Designing a minibinder for a Halteria grandinella protein-tyrosine-phosphatase

The target sequence, possibly one domain of the phosphatase, is: MDVCACDIQCQIALREINLFEVYPGIVMGPYQAAFKTKQLVEMGVTHVLNVTCREYTKRPKYFKYLDVAIYDTHSEDAKKNFRITNRFIEEARKSTSHHGDCKVLVHSVQGKSRAATFILAYLIGREKMKLKDGLALLRQFVPEVEPNETFMQQLAEYDLEILSNKF

The starting design, a 74-residue minibinder, is: QRSPEAEREAEFLVERAEQVLAKRGVSGAEIERVVEKARRMTVPAVKALILSVTDVEEEEAEMLANMLRAFAEQ

This is the structural model for those sequences.
Amino acid sequence: MDVCACDIQCQIALREINLFEVYPGIVMGPYQAAFKTKQLVEMGVTHVLNVTCREYTKRPKYFKYLDVAIYDTHSEDAKKNFRITNRFIEEARKSTSHHGDCKVLVHSVQGKSRAATFILAYLIGREKMKLKDGLALLRQFVPEVEPNETFMQQLAEYDLEILSNKF
Amino acid sequence: QRSPEAEREAEFLVERAEQVLAKRGVSGAEIERVVEKARRMTVPAVKALILSVTDVEEEEAEMLANMLRAFAEQ
Repeated sequence: MDVCACDIQCQIALREINLFEVYPGIVMGPYQAAFKTKQLVEMGVTHVLNVTCREYTKRPKYFKYLDVAIYDTHSEDAKKNFRITNRFIEEARKSTSHHGDCKVLVHSVQGKSRAATFILAYLIGREKMKLKDGLALLRQFVPEVEPNETFMQQLAEYDLEILSNKF
Repeated sequence: QRSPEAEREAEFLVERAEQVLAKRGVSGAEIERVVEKARRMTVPAVKALILSVTDVEEEEAEMLANMLRAFAEQ
């Protein structure tokens, strides 16, 4: 049963807010996505990774949360968080519920830089995907995906680190 | 006390909330009033205010309330 409970206009609106399952079990979206409780539950989302500095009303009956307070700026160190965020994403993807396999929403403010950064970190570290391939994958859904230059540098460093650990 | 980054994010979120209210048929004058009142109200109070001025679901009103409160000092 993959039929959306919404009509075509609802589906168009969802694409306009950049809310997509970009990889099996991983949903990427903007700040507004965090409030779409009914839709997230219907998608099978059970975990929410908030990679903003914004507090907002939580729904702990429905979701397990991890908040990583980070701004989308050149002075931030996203890489220091990759271990804990990778573990949280993996926890969701390896879990099941009565709705089937669990999924994680990874959201930032616009769903283009911070959310993409932490999803890419997971793809590199746990799925062993090259940074270039991960970027291409996310951009199939959200062409505007563009981690800031500092985050891109941190992702490239992580990519090399993961490659080095194979030897 | 708020960083320039926090202010830019708050402005973005407030602007997006205004756009949603406009799409729901709320007049520009009413939107301006809602935004101004929200500056000094709690999230639950702003949610109630939004429900009084437009016919949105509670889930959307809660979203808008959190967005409009983004400019509030934390």

The design meets the target with helices 1 and 4. On helix 1, Glu9 forms salt bridges with the target's Arg54 and Arg114, flanked by packing from Glu5, Ala6, Phe12 and Leu13. On helix 4, Glu59, Glu62, Met63, Asn66 and Met67 cover the target's Tyr31 to Lys38 stretch and the loop around its Thr57.

All structures and outcomes here are computed predictions, with no affinity measurements behind them. Each candidate is made from the best design so far, the parent, and compared with it. Changes are always to the binder.

1. In the model, do p.Met63Ile and p.Asn66Tyr tighten or loosen the complex? They loosen it. Both new helix 4 residues keep the old contacts, and Ile63 also reaches the target's Lys36. However, the binder's Glu59 loses its hydrogen bond to the target's Lys38 backbone, and packing against target Thr37 and Thr57 weakens. The new shapes may unsettle their neighbours, despite small gains elsewhere.

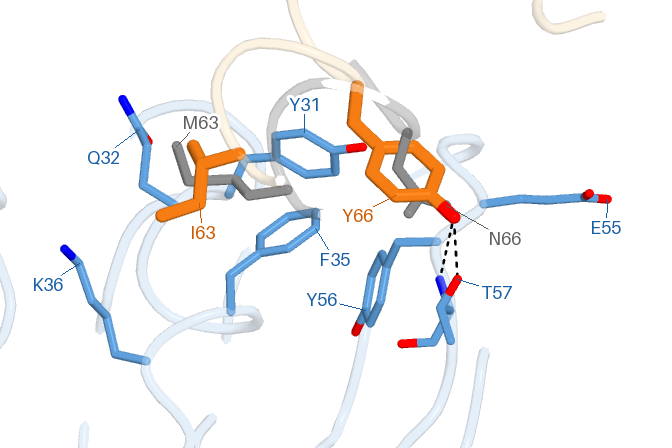
The changes p.Asn66Tyr and p.Met63Ile beside target Gln32, Phe35 and Thr57, with old side chains gray, new ones orange and target residues blue. Only one of the repeated predictions is pictured each time, with dashes for its possible hydrogen bonds; the text goes by what most predictions agree on, which may be fewer bonds.

2. Do p.Glu9Tyr and p.Glu59Ala cost any predicted binding? Yes, a great deal, and the model cannot place the binder reliably. Neutral tyrosine cannot replace Glu9's salt bridges to the target's arginines, while alanine lacks Glu59's reach toward target Thr37 and Lys38. Either loss could be responsible.

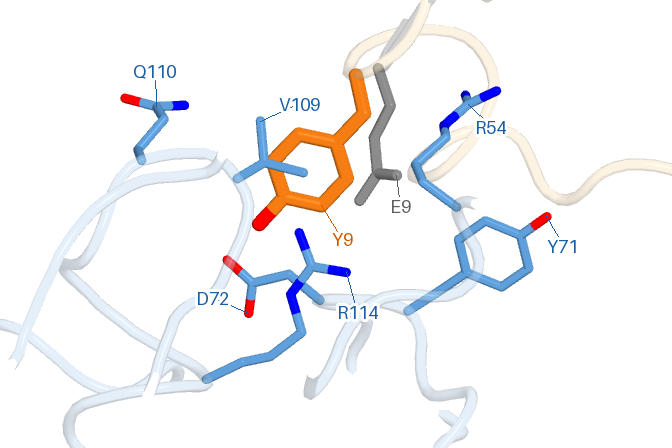
The change p.Glu9Tyr, laid onto the parent's pose, near target Arg54, Tyr71 and Arg114.

3. Are p.Arg16Lys, p.Glu59Asp and p.Asn66Ser a predicted help, a hindrance or neither? Neither, really. Lys16, like the arginine, only grazes the target's Gln32. Asp59 gives up its old contacts but takes over Glu62's salt bridge to target Arg59. Ser66 loses the hydrogen bonds to target Thr57 and packs against Tyr31 and Phe35. Helix 4's polar contacts seem open to rearrangement.

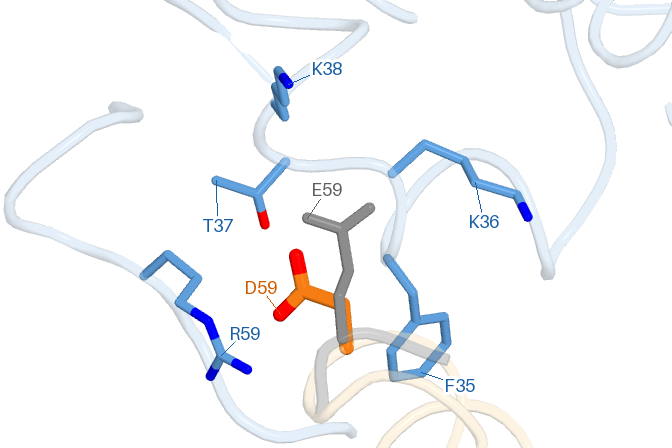
The change p.Glu59Asp near target Phe35, Thr37 and Arg59.

4. Does the candidate with p.Glu5Asn, p.Val43Trp and p.Met63Leu gain or lose predicted affinity? It loses heavily, with no dependable binding arrangement. In the parent, Glu5 rests on the target's Tyr71 and Thr73, Val43 on helix 3 brushes its Thr57, and Met63 lies against its Gln32 and Phe35. Bulky tryptophan or branched leucine might fit poorly, but the three effects cannot be separated.

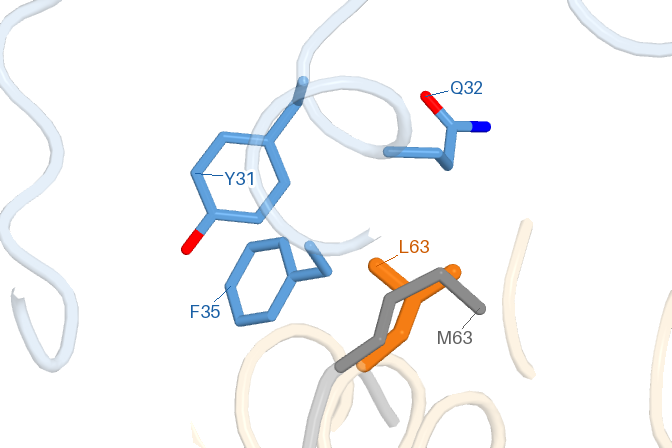
The change p.Met63Leu beside target Tyr31, Gln32 and Phe35.

5. Do p.Glu9Lys and p.Glu59Gln tighten or loosen the modelled complex? They loosen it greatly, leaving its geometry uncertain. Lys9 would bring a positive charge toward the target's Arg54 and Arg114, making repulsion a likely cause. Gln59 keeps glutamate's length but removes its charge, which may also matter.

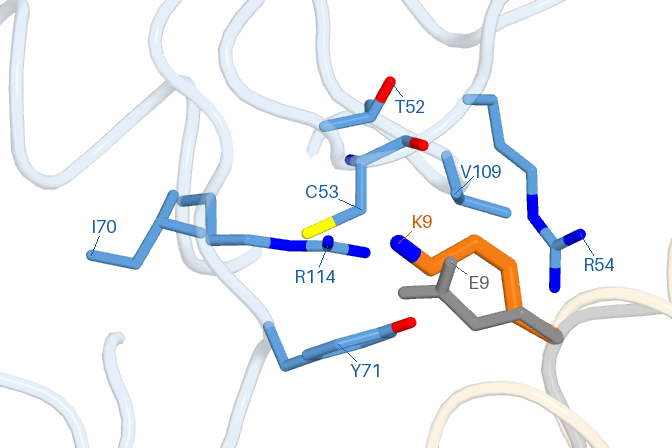
The change p.Glu9Lys, laid onto the parent's pose, near target Arg54, Val109 and Arg114.

6. Is there a predicted cost to p.Glu9Asp, p.Phe12Ile and p.Met63Lys? Yes, a large one, and no trustworthy pose emerges. Asp9 shortens the reach toward the target's arginines, Ile12 removes the ring lying on its Val109 and Gln110, and Lys63 puts charge where methionine met its Phe35. Any of these could contribute.

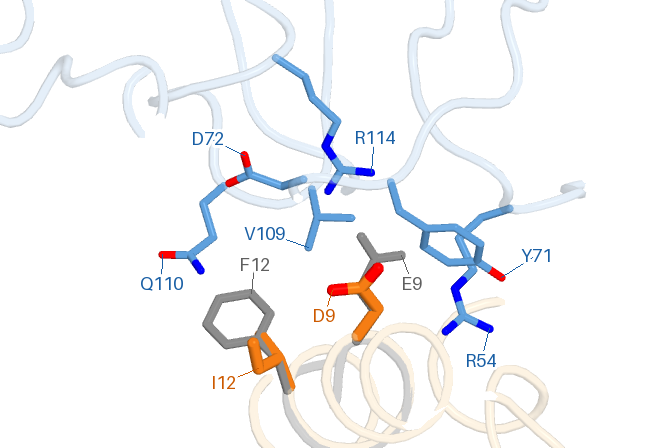
The changes p.Glu9Asp and p.Phe12Ile, laid onto the parent's pose, near target Arg54, Val109, Gln110 and Arg114.

7. What is the computed verdict on p.Phe12Ser and p.Glu59Tyr? A severe hindrance, with the binder's placement unresolved. Small, polar serine probably cannot cover the target's Val109 and Gln110 as phenylalanine does. Tyr59 substitutes a bulky ring for the acid that hydrogen-bonds to the target's backbone.

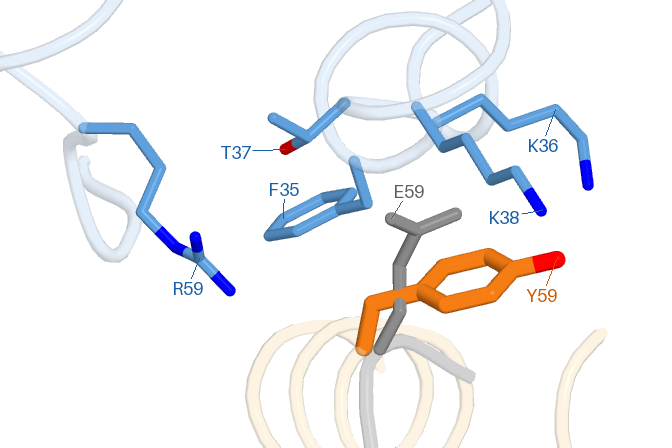
The change p.Glu59Tyr, laid onto the parent's pose, near target Phe35, Thr37 and Lys38.

8. Does predicted affinity rise or fall with p.Glu9Asp and p.Glu59Tyr? It falls. Asp9 keeps the target's Arg114 and Val109 but loses Arg54 and Tyr71, suggesting that glutamate's length is needed to span both arginines. Tyr59 merely skims target Phe35 and Lys36. Since this candidate still docks with Tyr59, Ser12 probably contributed to the previous candidate's larger loss.

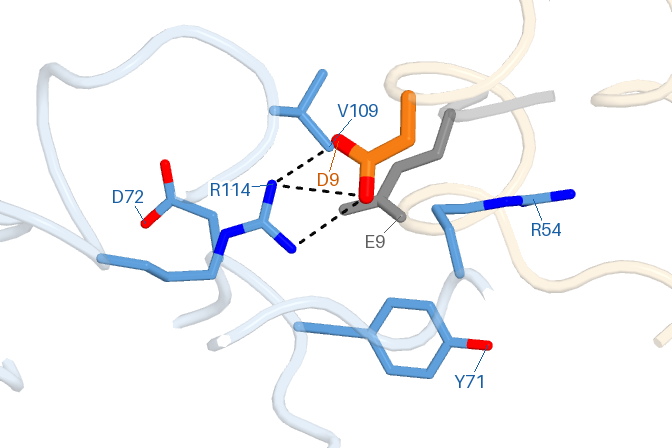
The change p.Glu9Asp near target Arg54, Tyr71, Val109 and Arg114.

9. Is the modelled complex tighter or looser with p.Glu9Asp, p.Leu13Glu and p.Glu62Asp? Much looser, without a credible pose. Beyond shortening the acid at 9, this candidate puts charge where Leu13 packs against the target's Tyr31 and Arg54. Asp62 may also fall short of target Arg59, Glu62's salt-bridge partner.

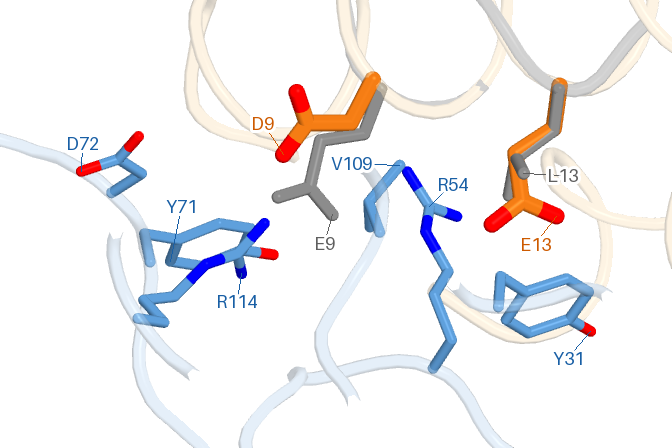
The changes p.Glu9Asp and p.Leu13Glu, laid onto the parent's pose, near target Tyr31, Arg54 and Arg114.

10. Do p.Met63Ala and p.Met67Phe cost anything in predicted binding? Yes, the loss is large, and the model finds no convincing fit. The parent's flexible methionines together cover the target's Tyr31, Gln32 and Phe35. Alanine may leave a gap there, and rigid phenylalanine may crowd the surface.

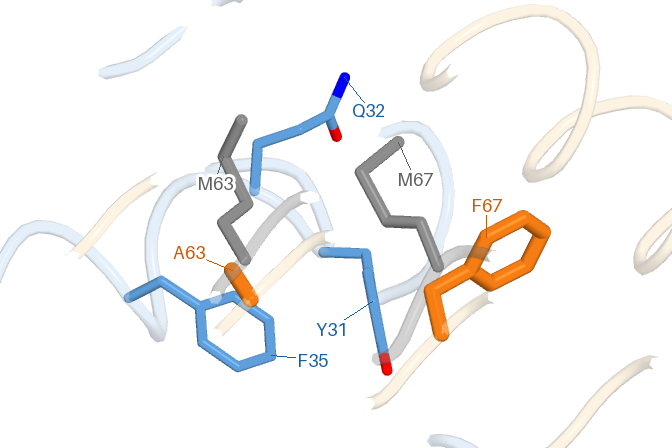
The changes p.Met67Phe and p.Met63Ala, laid onto the parent's pose, beside target Tyr31, Gln32 and Phe35.

11. Are p.Lys23Ala and p.Ala48Lys expected to help, hinder or do neither? They help, and this candidate becomes the parent. On helix 1, Lys23 only brushes the target's Glu16, whereas Ala23 packs against its Cys10. Position 48, on helix 3, has no lasting target contact before or after. These peripheral contacts explain little of the gain.

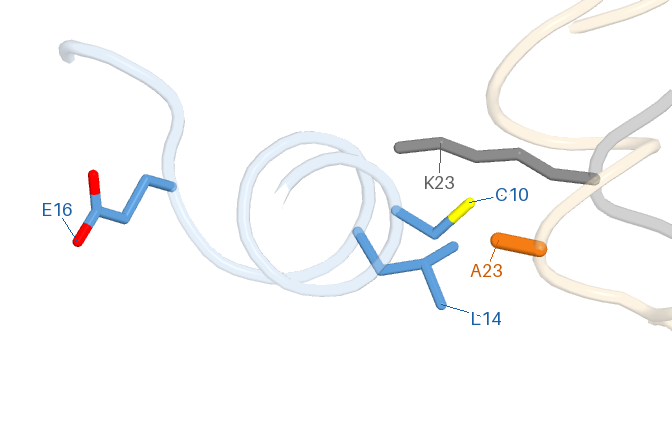
The change p.Lys23Ala near target Cys10, Leu14 and Glu16.

12. Does the candidate with p.Phe12Tyr and p.Arg16Gln gain or lose predicted affinity? It gains, and both changes carry forward. Tyr12 preserves the aromatic packing on the target's Val109 and Gln110. Arg16 grazed target Ala13 and Gln32, and Gln16 grazes only Gln32. Shedding positive charge might suit this arginine-bearing surface, but the contacts show no clear cause.

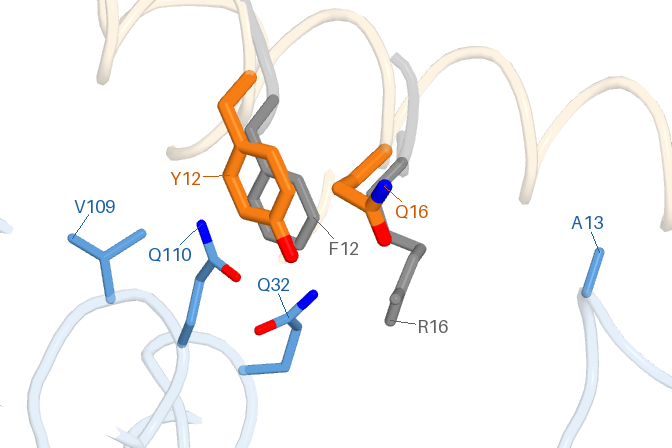
The changes p.Phe12Tyr and p.Arg16Gln near target Ala13, Gln32, Val109 and Gln110.

13. In the model, do p.Arg24Lys and p.Met63Phe tighten or loosen the complex? They loosen it sharply. Lys24 loses a faint contact with the target's Leu14. Phe63 still meets target Gln32 and Phe35, but the hydrogen bonds from binder Glu59 to the target's Lys38 backbone and from Asn66 to its Thr57 side chain disappear. The ring may disturb helix 4's seating, though some new packing forms nearby.

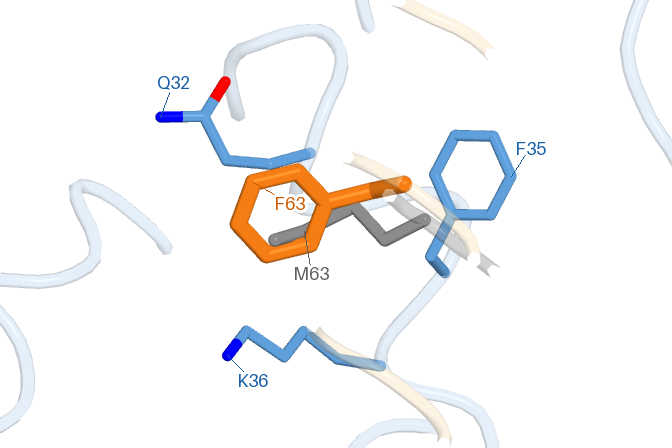
The change p.Met63Phe beside target Gln32, Phe35 and Lys36.

14. Do p.Glu62Ser, p.Ala70Lys and p.Glu73Asp carry a predicted cost? Yes, a steep one, with no reliable docking. Ser62 cannot form a salt bridge with the target's Arg59. Lys70 adds bulk and positive charge where alanine's backbone hydrogen-bonds to target Arg54. Both are plausible causes, while the binder's loop residue Glu73 has no persistent contact in the parent.

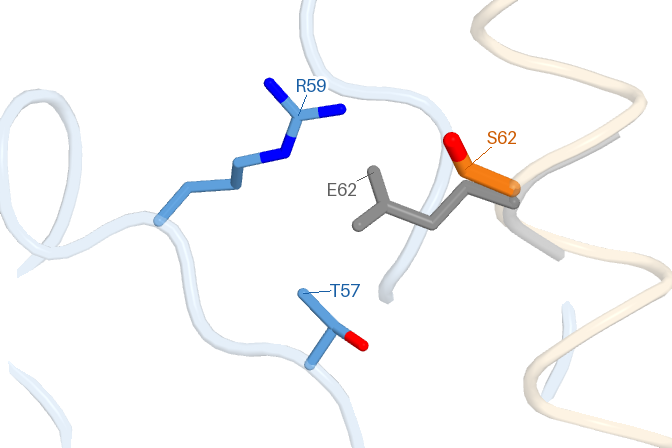
The change p.Glu62Ser, laid onto the parent's pose, near target Thr57 and Arg59.

15. What is the modelled verdict on p.Ala6Gln, p.Val56Ile and p.Asn66Leu? A help, and all three are kept. Gln6 still packs on the target's Tyr71 but loses the backbone hydrogen bond to Arg54. The binder's loop position 56 still makes no stable contact. Leu66 gives up hydrogen bonds to target Thr57 and offers a nonpolar side chain to Phe35 and Tyr56. The binder shifts, so that Gln16 hydrogen-bonds to target Gln32, while Glu59 trades its bonds to the target's backbone for a hydrogen bond to Thr37 and a salt bridge to Arg59. This reseating may explain the gain, but no single change can be credited.

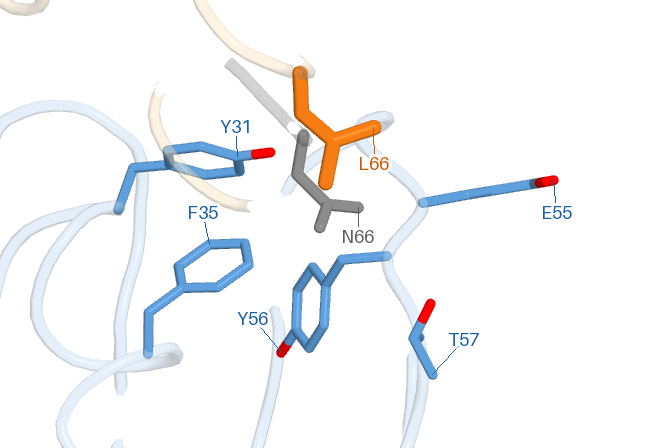
The change p.Asn66Leu beside target Phe35, Tyr56 and Thr57.

Candidate 15 is the best design overall, predicted to bind far better than the start through a confidently modelled interface. It carries p.Ala6Gln, p.Phe12Tyr, p.Arg16Gln, p.Lys23Ala, p.Ala48Lys, p.Val56Ile and p.Asn66Leu.

Its sequence is: QRSPEQEREAEYLVEQAEQVLAARGVSGAEIERVVEKARRMTVPAVKKLILSVTDIEEEEAEMLALMLRAFAEQ

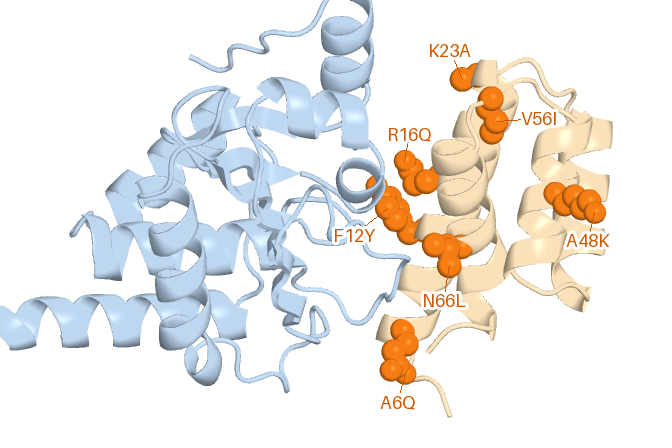
The whole final complex, with the target pale blue, the binder pale orange and side chains that differ from the start as orange spheres.

What does this target want from a binder? Because the changes came in groups, the preferences are inferences. On helix 1, the predictions favor glutamate at 9 to span the target's Arg54 and Arg114, an aromatic ring at 12 against its Val109 and Gln110, and leucine at 13 against its Tyr31. Glutamine at 16 can hydrogen-bond to target Gln32.

On helix 4, they favor flexible methionines at 63 and 67 over the target's Tyr31, Gln32 and Phe35, and acids at 59 and 62 near its Arg59. Position 66 accommodates leucine against target Phe35 and Tyr56, and alanine suits position 70 beside target Arg54.

The predictions argue against shortening, neutralizing or reversing the acid at 9, removing the ring at 12 or the acid at 59, and replacing Met63. They also discourage putting charge at 13 or lysine at 70.